Side chains at the interface between a minibinder and a CheW-like protein

The target was a bacterial CheW-like domain-containing protein.

Target sequence: MTGEADSAAIATPPSGSRFILAQLDRLTLVFPANLVAETLLIERSQILPIPFYSSVVLGCIHHAGQLVPLVVTDALFGISSPLTKERLTVVRLGEQAQKFAGVGLVVERFLSSQTSEQLPAEIFNSDLYFPATESDATLKLFRTQLLSDELFLPQRWAASTSRS

Starting binder sequence: HSEEELRIAEEIIREAMETLKERGLEEALENFGKKLEEKFGDKPRIRKQLKFTFALLFRFYSGEKPDEESKRRMTEFIEED

Backbone model:
């Protein structure tokens, strides 16, 4: 257990750390760049819907020889937003996301890439989100804890196991 | 999908996951592929959907150690059609 590391993460991020900002309805998600393998623009027709899963799992695509499950990221926050666009913006998680590496998070659009110095320091010291001062956009730091193993458990089989 | 098709699909995938645990990936894929052809031979889209479902289960629920060879083999299996 390292109290100094926790204090450093609370007080300030490492100088020059990079972040990827993506739009979700009224939220701006702030992804530590080290969690992101790439951002993708995919065609809706590339998505193979898969049965048995929560509607939070939109389906899968093949990308660069890899299976990429797609999560409707709005749904993680209780945001009801219809996916009507022909092309979808996806933040694909990298190896630092550990068991969620390769998962694709569907977002409304890419906004920018910024350094830690360009972001409000408060975003780094809590799970809370902060209103942006000029844009009304609410900022939230993305953490892999927003995802759970249960997203990728087929719902029919989860209900079946609970009956036993 | 019809409710009958979903029930059949669940059984095939459950059997494949059991085979994976007991006998390893290659035998699981061989048996799974054979069952897909037997039950859904005329429905290639359903077979592809079930291959993806199994691949997700393999990734998240087979244990913690899919190595690079296993990932490559799964990709090959999905692409075999």
């Amino acid at each position: 257990m390292t109290g100094e590391a926790d204090s450093a993460a609370i007080a300030t991020p490492p100088s020059g750390s990079r972040f990827i900002l993506a739009q979700l309805d009224r939220l701006t998600l702030v992804f530590p760049a080290n969690l992101v393998a790439e951002t993708l623009l995919i065609e809706r027709s590339q998505i193979l819907p898969i049965p048995f899963y929560s509607s939070v799992v939109l389906g899968c695509i093949h990308h660069a020889g890899q299976l990429v499950p797609l999560v409707v990221t709005d749904a993680l926050f209780g945001i009801s937003s219809p996916l009507t666009k022909e092309r979808l913006t996806v933040v694909r998680l990298g190896e630092q996301a550990q068991k969620f590496a390769g998962v694709g998070l569907v977002v409304e659009r890419f906004l920018s890439s910024q350094t830690s110095e360009q972001l409000p320091a408060e975003i780094f010291n809590s799970d809370l989100y902060f209103p942006a001062t000029e844009s009304d956009a609410t900022l939230k730091l993305f953490r892999t804890q927003l995802l759970s193993d249960e997203l990728f458990l087929p719902q029919r089989w989860a209900a079946s196991t609970s009956r036993s | 999908h019809s409710e009958e098709e979903l029930r059949i699909a669940e059984e095939i995938i459950r059997e494949a996951m059991e085979t994976l645990k007991e006998r390893g990936l290659e035998e699981a894929l061989e048996n799974f592929g054979k069952k897909l052809e037997e039950k859904f031979g005329d429905k290639p889209r359903i077979r592809k959907q079930l291959k993806f479902t199994f691949a997700l289960l393999f990734r998240f629920y087979s244990g913690e150690k899919p190595d690079e060879e296993s990932k490559r083999r799964m990709t090959e299996f999905i692409e075999e059609d």

All structures and effects on binding described here were computed rather than measured.

Step 1 was T53I, and its predicted effect on binding was strongly favorable. Thr53, in the binder's third helix, had touched only target Tyr53. Isoleucine kept that contact and added target Ile50, Pro51 and Phe52, although the binder's own Phe52 lost touch with target His62. Trading a hydroxyl for more hydrocarbon probably suited this nonpolar loop. The variant became the parent sequence, the best design so far and the basis for further mutations.

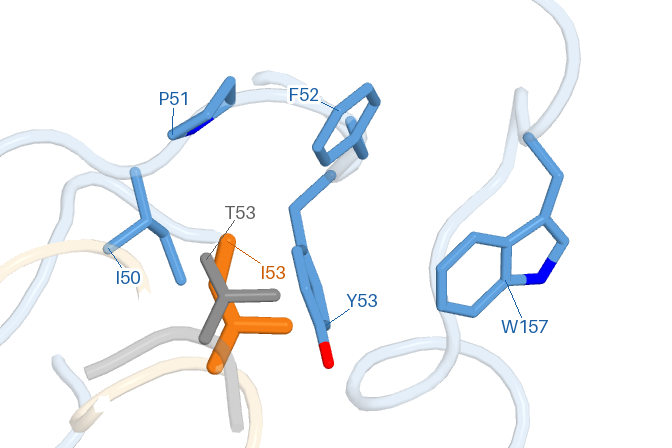
T53I, with the old side chain in gray, the new one in orange, and target Ile50, Pro51, Phe52, Tyr53 and Trp157 in blue. Only one of the repeated predictions is pictured each time, with dashes for its possible hydrogen bonds; the discussion ignores those that don't recur across predictions.

In step 2, F60I shifted predicted binding sharply for the worse. Binder Phe60, also in helix 3, had rested against target Phe100 and Phe152. A shorter, branched side chain may have fitted poorly there, but the variant could not be placed reliably on the target. The parent sequence was retained.

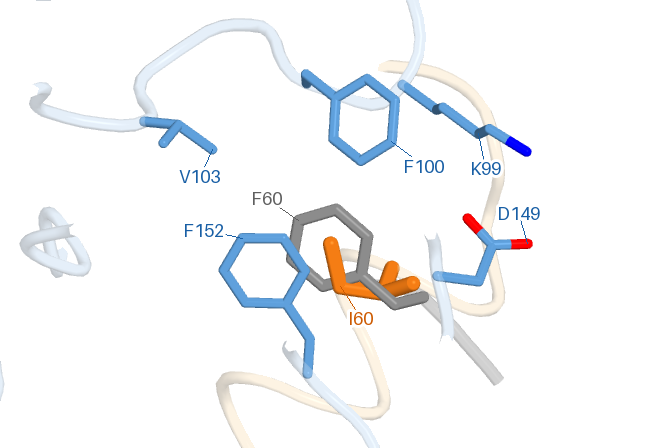
F60I near target Phe100, Val103 and Phe152.

Step 3 introduced Q49L, and the modelled interaction suffered greatly. Gln49, in binder helix 3, had lain against target Leu48 and Pro51 and hydrogen-bonded to the backbone of target Pro49. A leucine side chain cannot make that bond, which plausibly explained the loss, though no dependable complex was available to inspect. Glutamine stayed.

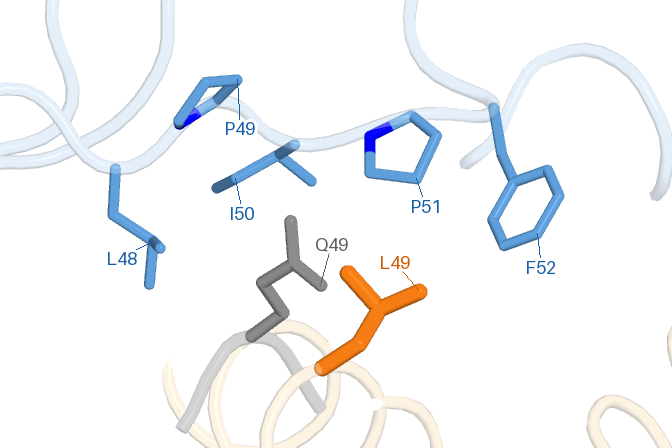
Q49L beside target Leu48, Pro49 and Pro51.

Applied to the parent sequence in step 4, L57I was predicted to favor binding. Leucine at this helix 3 position had touched target Pro154, while isoleucine reached target Trp157 as well. The contact with target Leu153 also passed from binder Tyr61 to binder Phe60. Since leucine and isoleucine are isomers, the gain probably came from shape. L57I was carried forward.

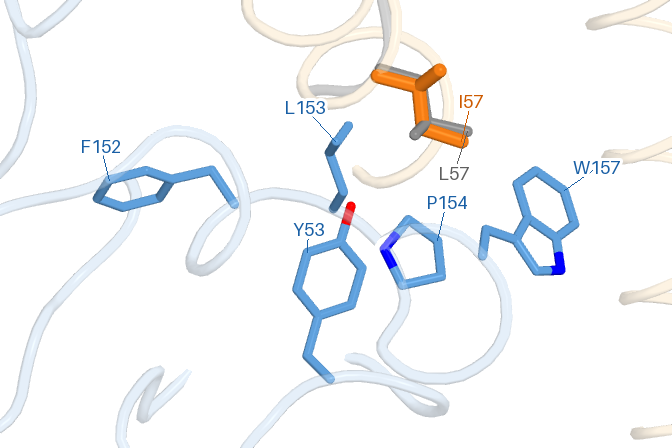
L57I with target Leu153, Pro154 and Trp157.

Step 5 combined R59K and F60D in helix 3, and their computed effect was about neutral. Binder Lys59 preserved arginine's hydrogen bond to the backbone of target Ala101 and added contact with target Phe152. Binder Asp60 kept target Leu153 but gave up Phe100 and Phe152. Elsewhere, binder Leu56 and Glu64 gained target Phe152 and Gln98, respectively, and binder Ile57 lost target Trp157. The new contacts may have offset the missing ring, but the two mutations' effects could not be separated. Neither was kept.

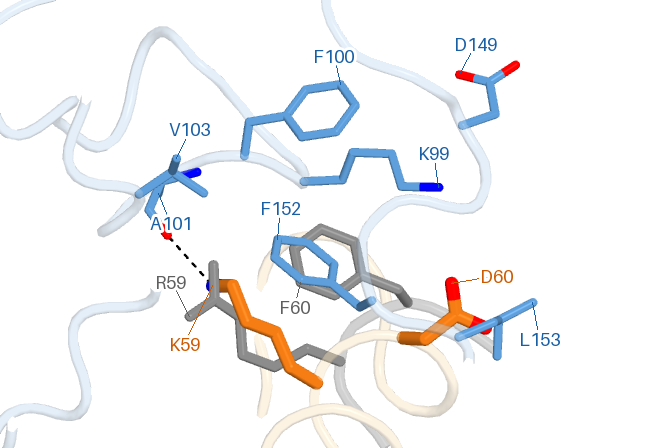
R59K and F60D among target Phe100, Ala101, Phe152 and Leu153.

Placed in the parent sequence at step 6, L56V caused a large unfavorable shift in predicted binding. Leu56, midway along binder helix 3, had contacted target Tyr53, Leu67 and Pro69. Valine kept target Tyr53 and picked up Phe152, but seemed too short to reach Leu67 and Pro69, both strand residues of the target. Binder Phe60 also lost target Leu153. The mutation was dropped.

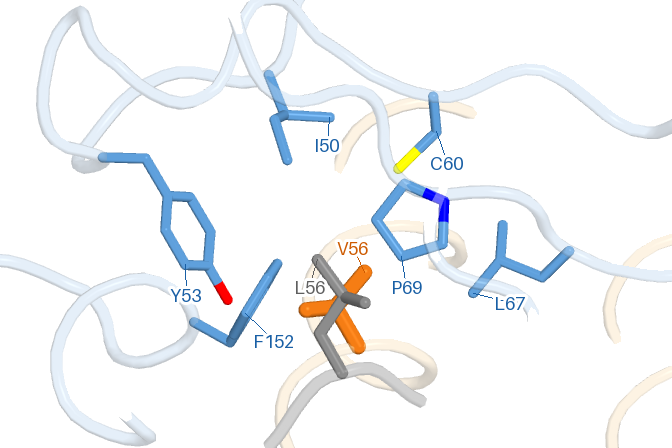
L56V facing target Tyr53, Leu67, Pro69 and Phe152.

Step 7 paired I13M with L56M, and the modelled interaction suffered badly. In binder helix 1, Met13 touched target Trp157 as isoleucine had. Binder Met56 retained target Tyr53 and Pro69, gained Ile50 and Cys60, and lost Leu67. Methionine's flexibility may have carried a cost, though neither mutation could be blamed alone. Both were discarded.

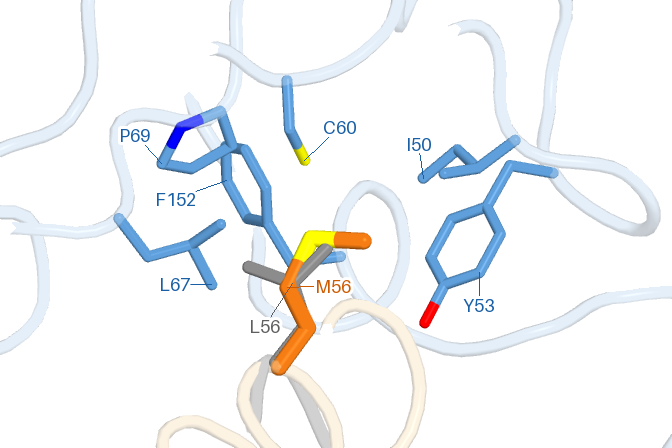
L56M with target Ile50, Tyr53, Cys60, Leu67 and Pro69.

Applied together in step 8, H1M and Y61N favored binding in the prediction. Before and after, the binder's first residue only grazed target Pro51, and position 61 in helix 3 only grazed target Leu153. Binder Ile57 lost its contact with target Trp157. These contacts did not explain the gain, and neither mutation could be credited separately. Both entered the parent sequence.

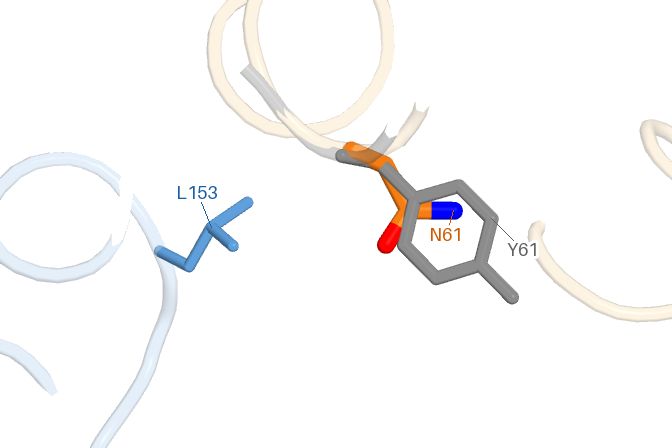
Y61N next to target Leu153.

Step 9 was F52W, whose predicted effect was strongly detrimental. Binder Phe52, in helix 3, had sat against target Leu48, Cys60 and Leu67. Tryptophan kept these and added target Ile61 and His62, and further contacts appeared elsewhere, including a hydrogen bond from binder Glu79 to target His62. The added contacts offered no explanation for the loss, although the larger ring may have strained the fit. Phenylalanine stayed.

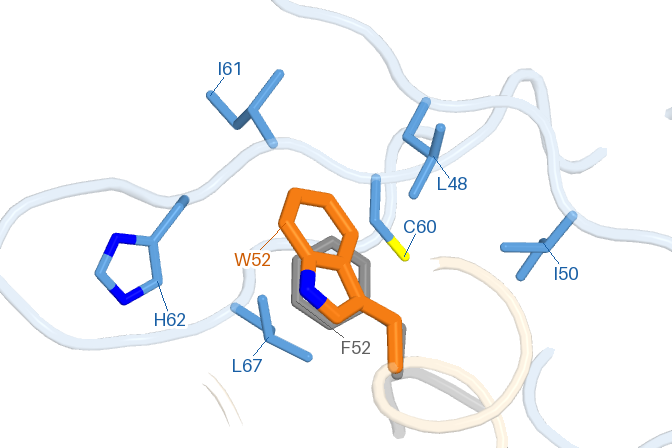
F52W against target Leu48, Cys60, Ile61, His62 and Leu67.

In step 10, F52I shifted computed binding unfavorably. Isoleucine still met target Cys60 and Leu67 but no longer reached Leu48. Binder Ile13, Phe60 and Glu79 also lost target Phe52, Leu153 and His62, respectively. Together with the tryptophan result, this suggested a site sized for phenylalanine. The parent sequence was unchanged.

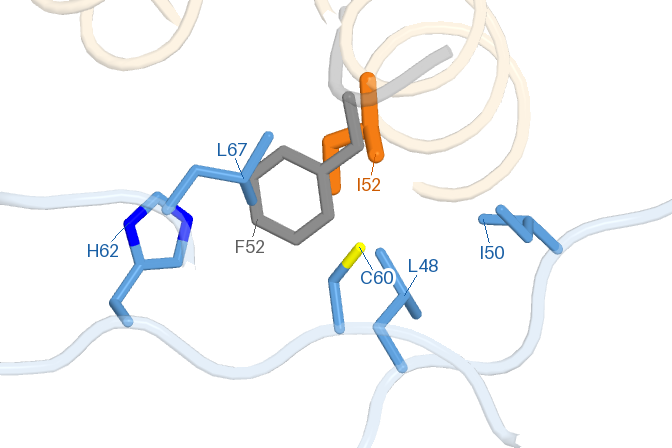
F52I near target Leu48, Cys60 and Leu67.

With I57R in step 11, the predicted interaction suffered severely. Arginine touched target Pro154 as isoleucine had, while neighboring contacts were reshuffled: binder Ile53 and Leu56 gained target Trp157 and Cys60, and binder Ile13 and Phe60 lost target Phe52 and Leu153. A long, charged side chain without a salt-bridge partner was probably ill suited to this nonpolar patch. Isoleucine was retained.

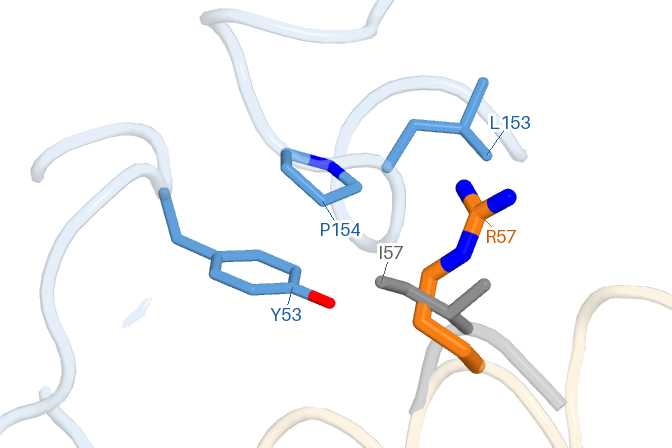
I57R with target Tyr53, Leu153 and Pro154.

Applied in step 12, E10F and E79T were predicted to disfavor binding. In binder helix 1, Phe10 contacted the same target residues as glutamate had, Phe52 and Trp157. In binder helix 4, Glu79 had leaned on target His62, which threonine scarcely reached. That lost reach may have mattered, but the pairing left the cause unresolved. Neither mutation was kept.

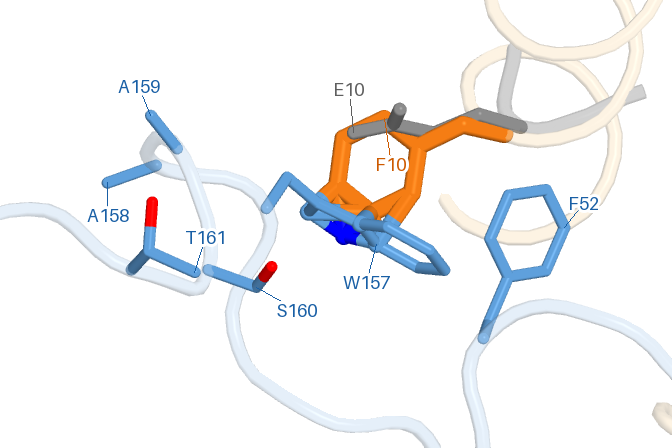
E10F beside target Phe52 and Trp157.

Step 13 tried F60I in the updated parent sequence, and the computed effect was highly detrimental. Binder Phe60 now lay against target Phe100, Phe152 and Leu153, and the isoleucine variant again yielded no trustworthy bound structure. The intervening mutations had apparently not made this substitution tolerable, and it was set aside.

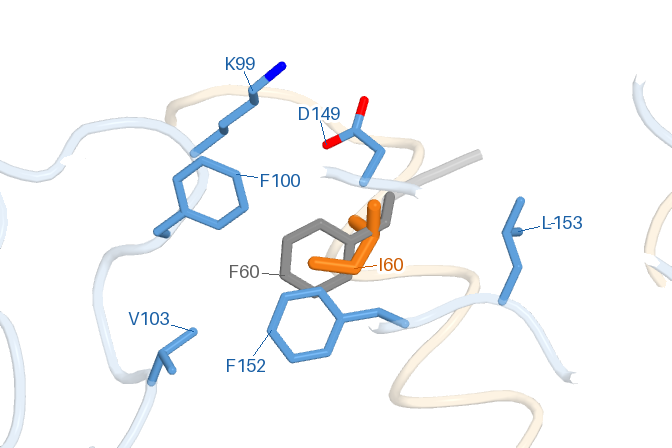
F60I among target Phe100, Phe152 and Leu153.

In step 14, F60K moved predicted binding steeply downward. Lysine kept target Leu153 and formed a salt bridge with target Asp149, but lost Phe100 and Phe152. The charge pair probably could not repay the lost aromatic packing, and unlike in step 5, no neighbor picked up target Phe152. Binder Phe60 stayed.

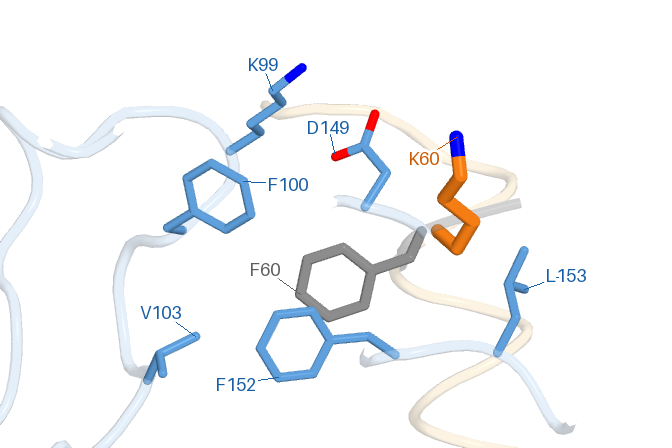
F60K with target Phe100, Asp149, Phe152 and Leu153.

Step 15 introduced E3S, and the modelled interaction was essentially unaffected. Glu3, in binder helix 1, had formed a salt bridge with target Arg163, whereas serine made no lasting contact. A charge pair near the ends of both chains was probably mobile and exposed to water, and so worth little. The mutation was not adopted.

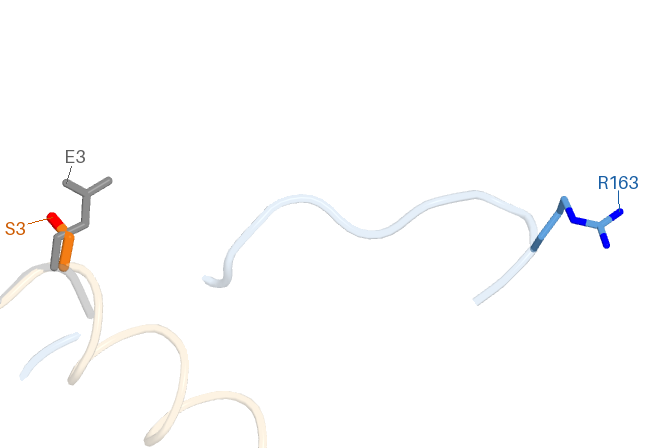
E3S near target Arg163.

Applied to the parent sequence in step 16, Q49Y was predicted to disfavor binding strongly. Binder Gln49 had rested on target Leu48 and hydrogen-bonded to the backbone of target Pro49. The tyrosine variant's position on the target was too uncertain for its contacts to be read. As leucine had fared similarly, the site probably called for glutamine's amide, which a bulky ring could not readily mimic. Glutamine was retained.

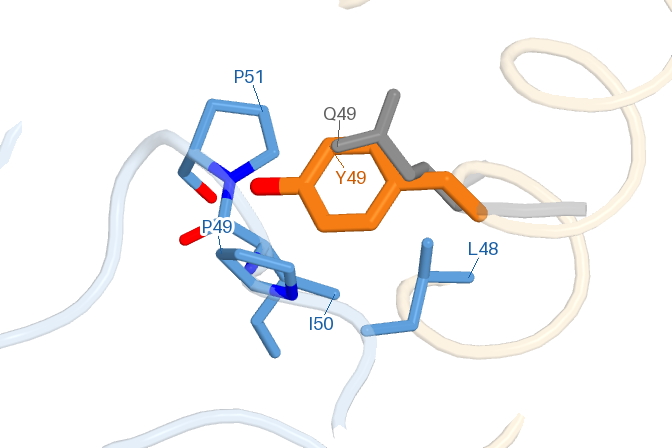
Q49Y, with the variant overlaid on the parent sequence's pose, beside target Leu48, Pro49, Ile50 and Pro51.

Step 17 combined F52I and I53L in helix 3, and their predicted effect on binding was detrimental. Binder Ile52 exchanged target Leu48 for Ile50, while binder Leu53 kept target Ile50, Phe52 and Tyr53 but lost Pro51. Binder Leu6, Ile13 and Leu56 also shed contacts. F52I alone had already been unfavorable, so I53L offered no evident rescue. Neither was kept.

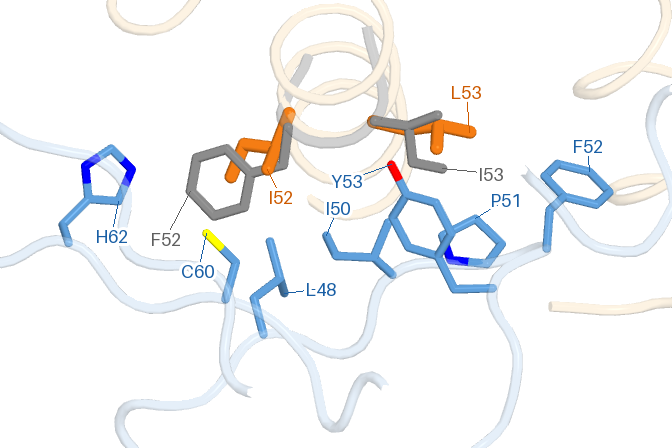
F52I and I53L with target Leu48, Ile50, Pro51, Phe52, Tyr53 and Cys60.

The best design overall was the parent sequence from step 8, carrying H1M, T53I, L57I and Y61N. Its predicted binding was far better than that of the starting binder.

Final binder sequence: MSEEELRIAEEIIREAMETLKERGLEEALENFGKKLEEKFGDKPRIRKQLKFIFALIFRFNSGEKPDEESKRRMTEFIEED

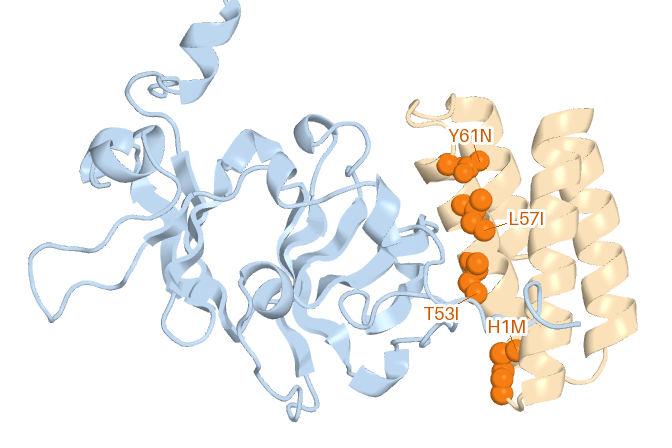
The final complex, with the target in pale blue, the binder in pale orange, and side chains that differ from the start as orange spheres.

Against this target, the predictions favored a closely fitted, mostly nonpolar face on binder helix 3. Isoleucine was preferred at position 53, against the target loop from Ile50 to Tyr53, and at position 57, against target Pro154. Phenylalanine suited binder position 52, over target Leu48, Cys60 and Leu67, and leucine suited position 56, reaching target Tyr53, Leu67 and Pro69. Binder Phe60 covered target Phe100, Phe152 and Leu153, and its replacement was tolerated only as F60D alongside R59K. Position 49 favored glutamine, probably for its hydrogen bond to the target backbone. Binder helix 1 added packing around target Phe52 and Trp157, while its salt bridge to target Arg163 appeared dispensable.

The predictions argued against enlarging or shrinking binder Phe52, shortening Leu56, putting arginine at position 57, placing isoleucine or lysine at position 60, and giving up the amide of Gln49. They tended to reward side chains of matching shape and reach, and extra contacts alone were no assurance of a better design.